Mutational analysis of a minibinder designed against deoxyribose-phosphate aldolase

The target was deoxyribose-phosphate aldolase from Hydrogenothermaceae.

Target sequence: MDLYLRKKIEHTNLKPDASKEDIKKTIDESIKYGFYGVCIPPCYVSYAKKLTKDTNIKIITVIGFPNGYNKIKTKLIEAMESYNDGADEIDIVWNISLFKSRQYEYVLEELKTIISYTKGITHKVIVETAYLTEEEKRKAVEIVIQSGAEYIKTSTGFALSGAKLGDVKLFKELSNGKIKIKASGGIRDFETALKFLEAGADKIGTSSGVKIIEDARKRNS

Starting binder sequence: SREEAREARKKEQRKFYRKMQKILEKLANGEITPEEANEAMEKAWRELERAIERVNREEAERERREQ

Predicted complex (target, then binder):
Amino acid sequence: MDLYLRKKIEHTNLKPDASKEDIKKTIDESIKYGFYGVCIPPCYVSYAKKLTKDTNIKIITVIGFPNGYNKIKTKLIEAMESYNDGADEIDIVWNISLFKSRQYEYVLEELKTIISYTKGITHKVIVETAYLTEEEKRKAVEIVIQSGAEYIKTSTGFALSGAKLGDVKLFKELSNGKIKIKASGGIRDFETALKFLEAGADKIGTSSGVKIIEDARKRNS
Amino acid sequence: SREEAREARKKEQRKFYRKMQKILEKLANGEITPEEANEAMEKAWRELERAIERVNREEAERERREQ
Repeated sequence: MDLYLRKKIEHTNLKPDASKEDIKKTIDESIKYGFYGVCIPPCYVSYAKKLTKDTNIKIITVIGFPNGYNKIKTKLIEAMESYNDGADEIDIVWNISLFKSRQYEYVLEELKTIISYTKGITHKVIVETAYLTEEEKRKAVEIVIQSGAEYIKTSTGFALSGAKLGDVKLFKELSNGKIKIKASGGIRDFETALKFLEAGADKIGTSSGVKIIEDARKRNS
Repeated sequence: SREEAREARKKEQRKFYRKMQKILEKLANGEITPEEANEAMEKAWRELERAIERVNREEAERERREQ
């Protein structure tokens, strides 16, 4: 359980007011507990790369975060800088507003372009399920598959709600093995994390990785 | 190799950044107008796009030969 669980955790600090010391703490905890990776702001990718160079910890950052309505060249520059700085994975917030405006081809082409400029790393697309109807969630899976991204990711953590079990189950059903799922937003304890993994999530985005693992260890003792 | 392709993309990106820095420097010291800077930046973007497409195409062709 412990080994299985900690390799599903992307330990996260994306608070706007996180200091360099706060980011260092997130990185140090991830190394200590052997998490899959750290998810941190783009401005700390190079710093995180330095601190993790002798480890297997993945460096994950975010693009267009959290609102996604940045213009394509702005997102491209952010993605290229992260890629050049050594990011192993990028979580891209799709253009939520243009998706709600039914500009599906634009949203798809934006994702394809970002992925094309950053080939060789893992790409996840944050669709922000809190803003989507059920039918839009189905369309989201279709777009993300077509984009070539490896993952669909539920939430930024900055909307009114985060991951929901029903959405992960829906994404799992619709993926049909073609994409993986990252659940994030509001996952703060072991029982909740386990439920999302059982629902079909392949990764958990959480700032509570230490608590989750400590809870798991106590229950297995 | 995939590692060679990633390094080639990084090299093209660094070249692009150097071009953008030079354009912005010339604009700041009055050597070019805002319109000339915009044209130069658009040209730099097109050159980067073509370079990335080339690297990705060459990688894809190599992968097909290797299975």

All structures and mutational effects described here were computed, and none was measured experimentally.

The first variant carried Arg6Tyr+Asn56Lys. Binder Arg6, in helix 1, lay against target Tyr83 and hydrogen-bonded to the Ala87 backbone. Binder Asn56, in helix 2, hydrogen-bonded to the backbone and side chain of target Ser116 and rested against Lys119. The variant scored below the starting design, which remained the incumbent. It could not be placed reliably on the target. A lysine at position 56 may have lost the serine bonds and repelled target Lys119, but the mutations were not separated.

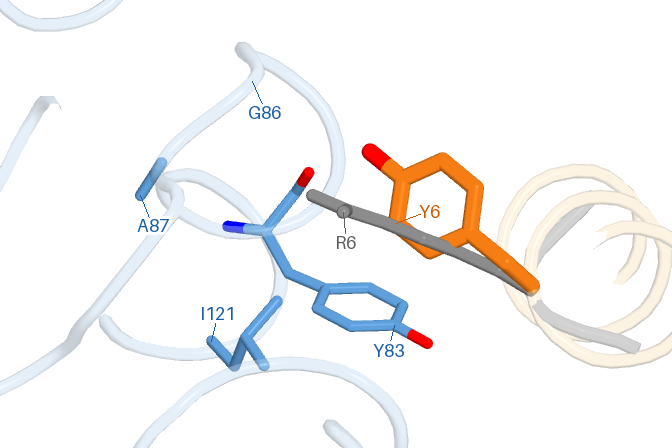
Arg6Tyr, overlaid on the earlier design's pose, with the old side chain in gray, the new one in orange and target Tyr83, Gly86, Ala87 and Ile121 in blue. In every panel, a dashed line is a polar contact in that particular model; some don't hold up in repeat predictions, and the text doesn't count them.

Arg14Gln+Ile52Met changed a helix 1 arginine that grazed target Asn84 and a helix 2 isoleucine seated against target Tyr117. The pair was predicted to be neutral and was not retained. Gln14 stayed peripheral and Met52 kept the tyrosine contact, suggesting that another hydrophobic side chain could serve there. Elsewhere, binder Phe16 lost contact with target Met80, and binder Asn56 lost its bond to the side chain of target Ser116.

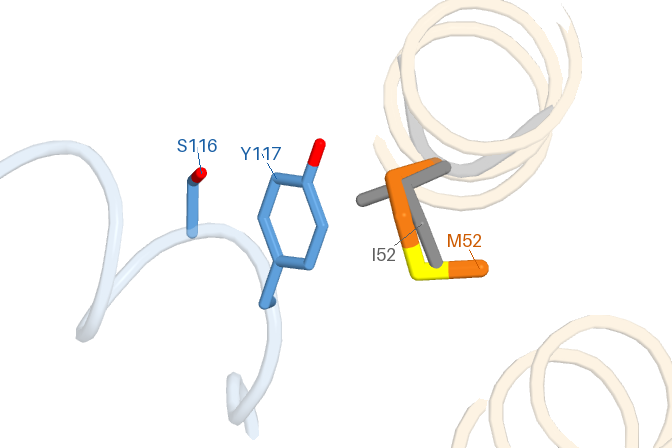
Ile52Met beside target Ser116 and Tyr117.

In Glu42Asp+Asn56Phe, both mutations fell in helix 2, where Glu42 lightly touched target Lys73 and Asn56 engaged target Ser116 and Lys119. This combination was predicted to be deleterious. No dependable binding mode emerged. Phenylalanine is bulky and cannot reproduce the hydrogen bonds of an amide, making position 56 the more plausible cause.

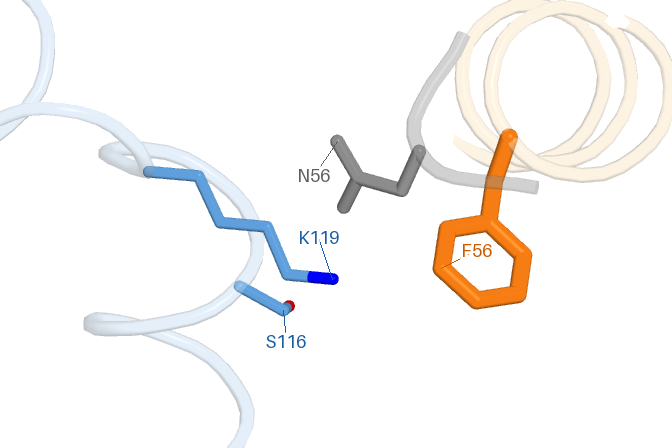
Asn56Phe with target Ser116 and Lys119.

Glu49Met+Asn56His replaced the same serine-bonded asparagine together with a helix 2 glutamate at the edge of target Tyr117. The variant scored below the incumbent, and its position on the target was uncertain. Histidine can form hydrogen bonds, but its ring may not have presented them with the geometry of asparagine. An effect of binder Met49 could not be excluded.

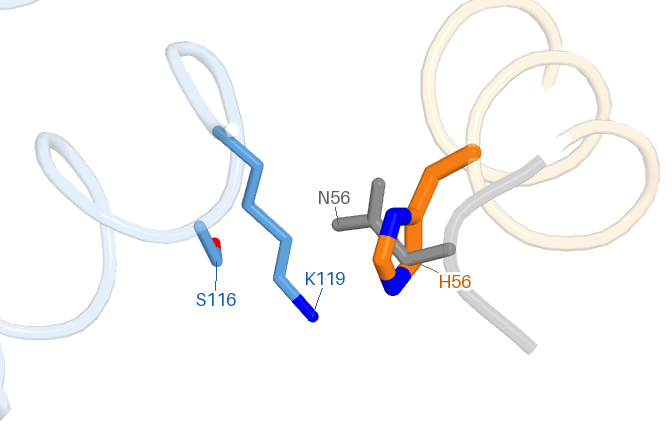
Asn56His with target Ser116 and Lys119.

Tyr17His+Glu59Asp altered both helices. Binder Tyr17, in helix 1, lay against target Glu81 and hydrogen-bonded to its backbone, while binder Glu59, in helix 2, only brushed target Lys119. The predicted effect was deleterious. The modelled complex was too uncertain for contacts to be assigned. Both replacements are shorter than the originals, so either might have fallen short of its partner.

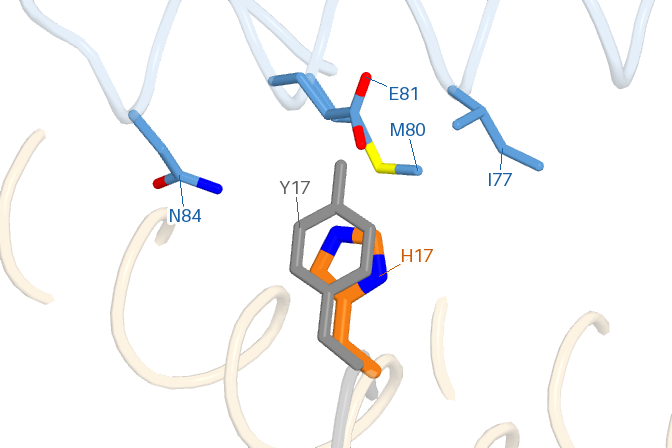
Tyr17His near target Ile77, Met80, Glu81 and Asn84.

Arg9Lys+Lys10Glu changed neighbours in helix 1. Arg9 lay along target Tyr83 and Lys119, hydrogen-bonding to the tyrosine and to the lysine backbone, and Lys10 rested on target Tyr83 and Asn84. The pair scored below the incumbent and yielded no trustworthy pose. Lysine lacks the branched guanidinium group that probably let arginine bridge its partners, while glutamate reverses the charge at position 10 and offers less hydrocarbon for packing. Either change could have been responsible.

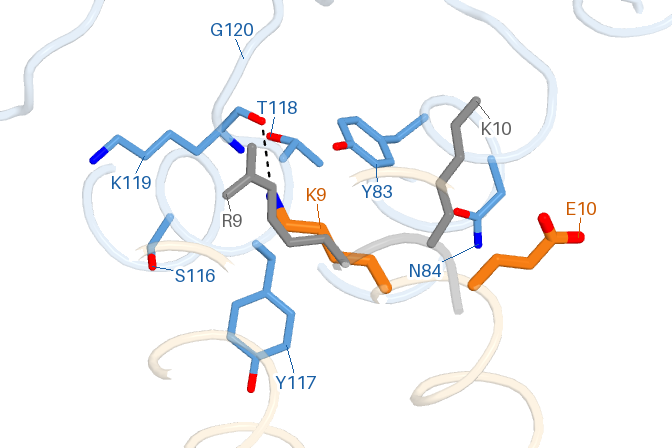
Arg9Lys+Lys10Glu with target Tyr83, Asn84 and the stretch from Ser116 to Gly120.

Arg6Met, made alone, replaced the arginine that contacted target Tyr83 and the Ala87 backbone. It was predicted to be strongly beneficial, and the variant became the incumbent. Met6 gave up the hydrogen bond but nestled against target Tyr83 and Gly120. Binder Arg2 also came to rest on that glycine, while binder Phe16 lost contact with target Met80. A flexible, uncharged side chain probably suited the surface between the aromatic ring and the loop glycine better than arginine did. The tyrosine tried earlier may have been too rigid, although its accompanying mutation prevented a fair comparison.

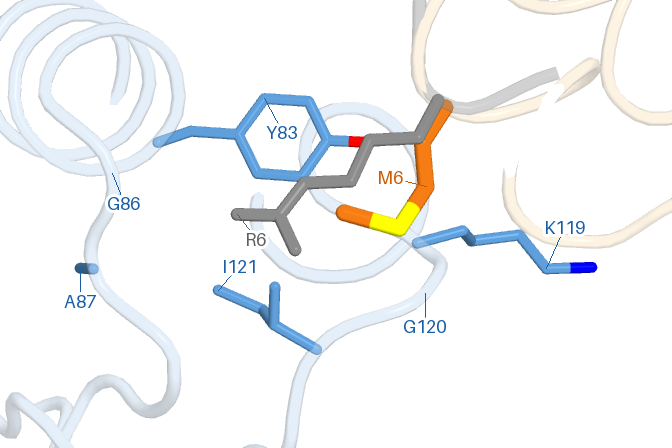
Arg6Met among target Tyr83, Ala87, Gly120 and neighbouring residues.

Gln13Ile+Arg46Ala was built on the Arg6Met background. There, Gln13 in helix 1 touched target Met80 and hydrogen-bonded to target Asn84 and the Tyr117 backbone, whereas Arg46 in helix 2 had no persistent partner. The variant scored above the incumbent, and both mutations were carried forward. Ile13 fitted against target Met80, Tyr83 and Asn84, and Ala46 stayed out of contact. Binder Arg9 gained packing against target Tyr83, the backbone of binder Lys10 bonded to target Asn84, and a salt bridge that binder Glu59 had formed with target Lys119 disappeared. Broader nonpolar contact at position 13 was the likeliest explanation, though that mutation was not tested alone.

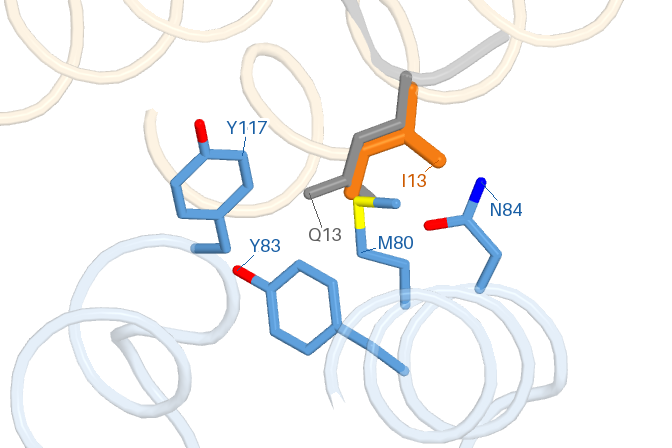
Gln13Ile with target Met80, Tyr83, Asn84 and Tyr117.

Lys10Thr shortened the helix 1 residue that lay across target Tyr83 and Asn84 and bonded to the latter through its backbone. The variant scored far below the incumbent. Thr10 made only glancing contact with these residues, and the hydrogen bond was gone. The long aliphatic stem of lysine appeared to matter here, which would also fit the earlier result with glutamate.

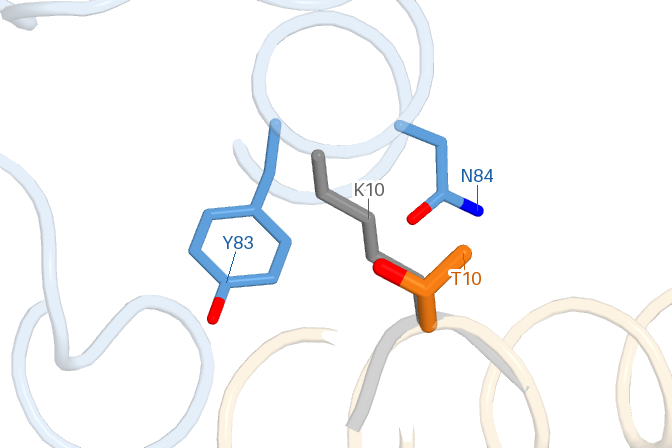
Lys10Thr beside target Tyr83 and Asn84.

Asn56Gln added a methylene group to the side chain that bonded to target Ser116 and leaned on Lys119. The mutation was predicted to be strongly deleterious. Gln56 lost the serine bonds and merely skimmed the lysine. Because the amide group itself was preserved, the result suggested that its exact reach was important.

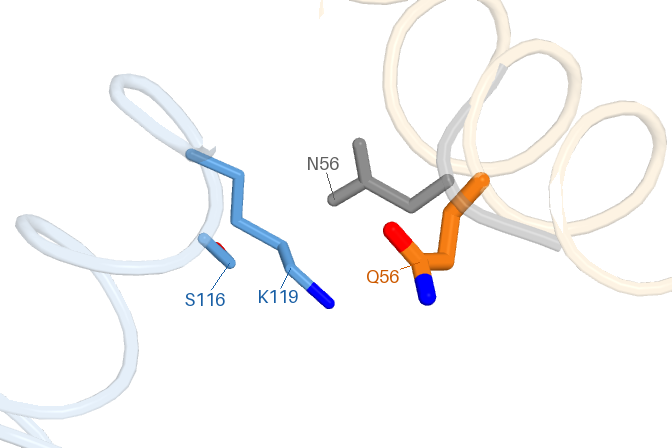
Asn56Gln with target Ser116 and Lys119.

Ile13Thr+Asn56Met replaced the isoleucine that covered target Met80, Tyr83 and Asn84, along with the asparagine bonded to target Ser116. This variant scored far below the incumbent, with no well-defined placement on the target. Threonine offers less nonpolar surface than isoleucine, and methionine lacks the amide, so the contacts of both helices may have suffered.

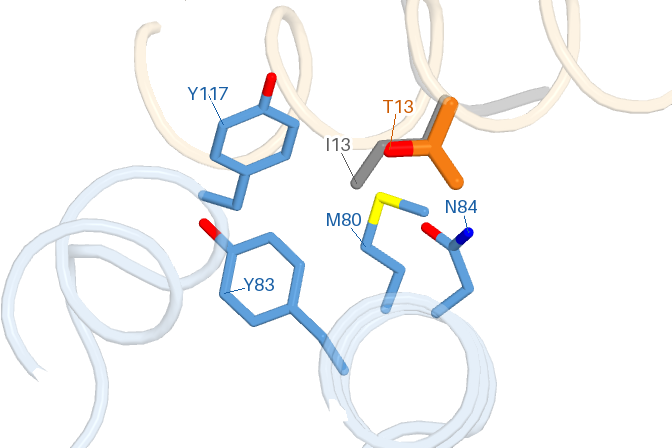
Ile13Thr with target Met80, Tyr83, Asn84 and Tyr117.

Arg9Gln+Glu42Lys changed the arginine spanning target Tyr83 and Lys119 and a glutamate that, in this incumbent, formed a salt bridge with target Lys73. A strongly deleterious effect was predicted. The complex could not be modelled with confidence. Glutamine may have been too short to span the arginine's partners, and binder Lys42 would have brought like charges together, but the two effects could not be distinguished.

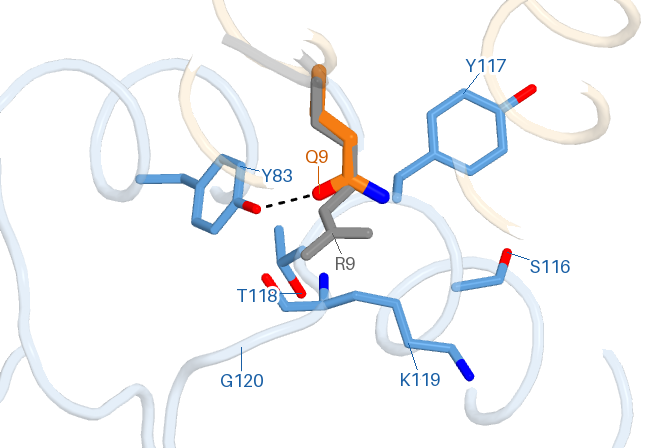
Arg9Gln with target Tyr83 and the stretch from Ser116 to Gly120.

Asn56Asp put a carboxylate in place of the amide that engaged target Ser116 and Lys119. It scored far below the incumbent. Asp56 retained only marginal contact with either residue. Aspartate matches asparagine in size, but its side chain cannot donate a hydrogen bond to a backbone carbonyl. Together with the glutamine result, this pointed to a need for both a donor and the appropriate length.

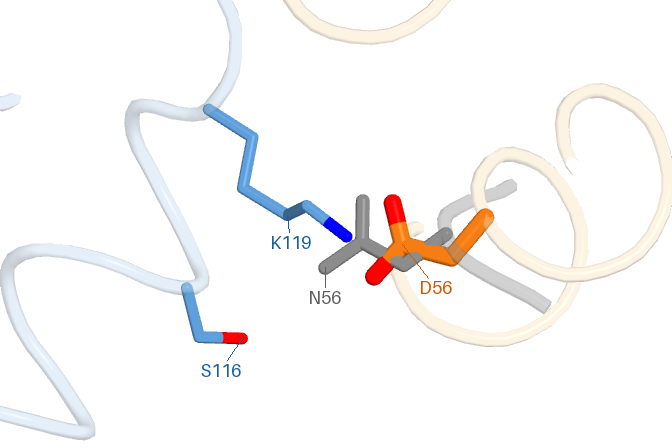
Asn56Asp with target Ser116 and Lys119.

Tyr17Leu replaced a helix 1 tyrosine that by this stage made only light contact with target Ile77, Met80 and Glu81. The mutation was predicted to be beneficial and entered the incumbent. Leu17 itself just grazed target Glu81, so its own contacts did not explain the gain. Binder Phe16, however, returned to target Met80, and leucine may have helped this part of the helix settle against the target.

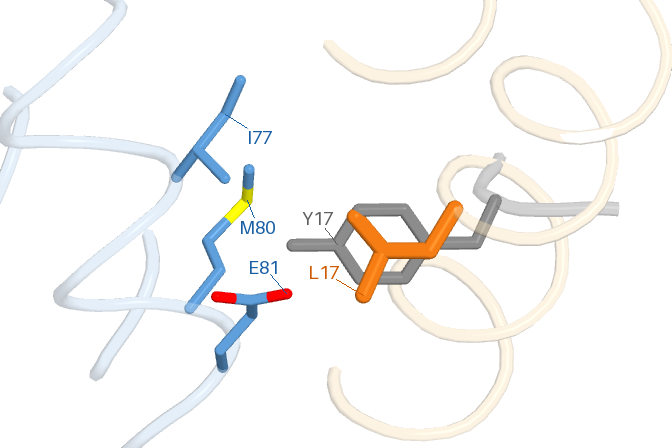
Tyr17Leu near target Ile77, Met80 and Glu81.

Ile13Ala+Leu17Ile changed the isoleucine lying on target Met80, Tyr83 and Asn84 and the leucine at the fringe of target Glu81. The pair scored far below the incumbent. Ala13 reached only the methionine, Ile17 remained peripheral, and binder Arg2 lost contact with target Gly120. Reduced packing at position 13 was the likely cause, in keeping with the threonine variant, although β-branching at position 17 may also have been unfavorable.

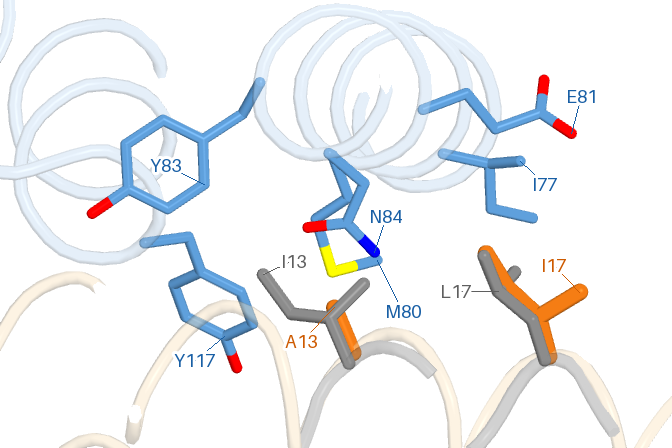
Ile13Ala+Leu17Ile with target Ile77, Met80, Glu81, Tyr83, Asn84 and Tyr117.

Glu42Asp shortened a helix 2 glutamate that no longer held any stable contact with the target. The change was predicted to be neutral, and the incumbent was kept. Asp42 likewise had no lasting partner. This tolerance suggested that phenylalanine had caused the decline of Glu42Asp+Asn56Phe, although the backgrounds differed.

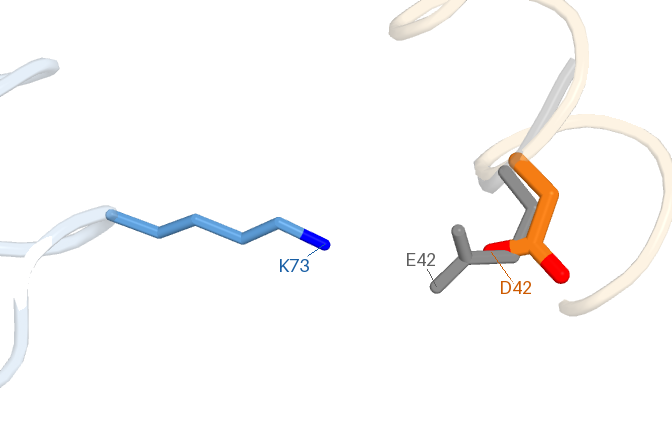
Glu42Asp with target Lys73.

The best design overall carried Arg6Met+Gln13Ile+Tyr17Leu+Arg46Ala. It scored far above the starting design, and its interface was predicted with confidence.

Final binder sequence: SREEAMEARKKEIRKFLRKMQKILEKLANGEITPEEANEAMEKAWAELERAIERVNREEAERERREQ

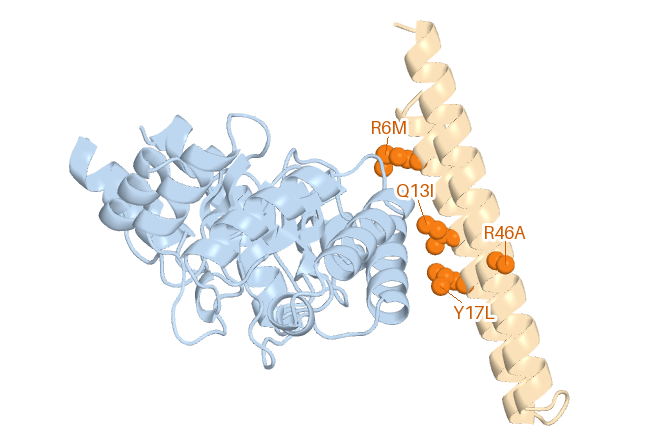
The final complex, with the target in pale blue, the binder in pale orange and the side chains that differ from the start as orange spheres.

Overall, the predictions favored nonpolar coverage of the target surface around Met80, Tyr83 and Tyr117. On binder helix 1, this meant a flexible methionine at position 6 against target Tyr83 and Gly120, and a substantial aliphatic residue such as isoleucine at position 13. Leucine was preferred to tyrosine at position 17, next to the contact between binder Phe16 and target Met80. On helix 2, Trp45 covered target Lys73, Leu76, Ile77 and Met80, and Leu48 met target Met80 and Tyr117, although neither was varied. Binder position 52, also against target Tyr117, appeared to accept either isoleucine or methionine.

The predictions also favored keeping certain polar binder residues: Arg9 to bridge target Tyr83 and the Lys119 backbone, Lys10 to reach across target Tyr83 and Asn84, and Asn56 as a short, neutral donor to the backbone of target Ser116. They argued against replacing Asn56, even with glutamine or aspartate, and against shortening Lys10. Less directly, because the evidence came from paired mutations, they disfavored substituting Arg9, shrinking Ile13 or placing a positive charge at position 42 near target Lys73.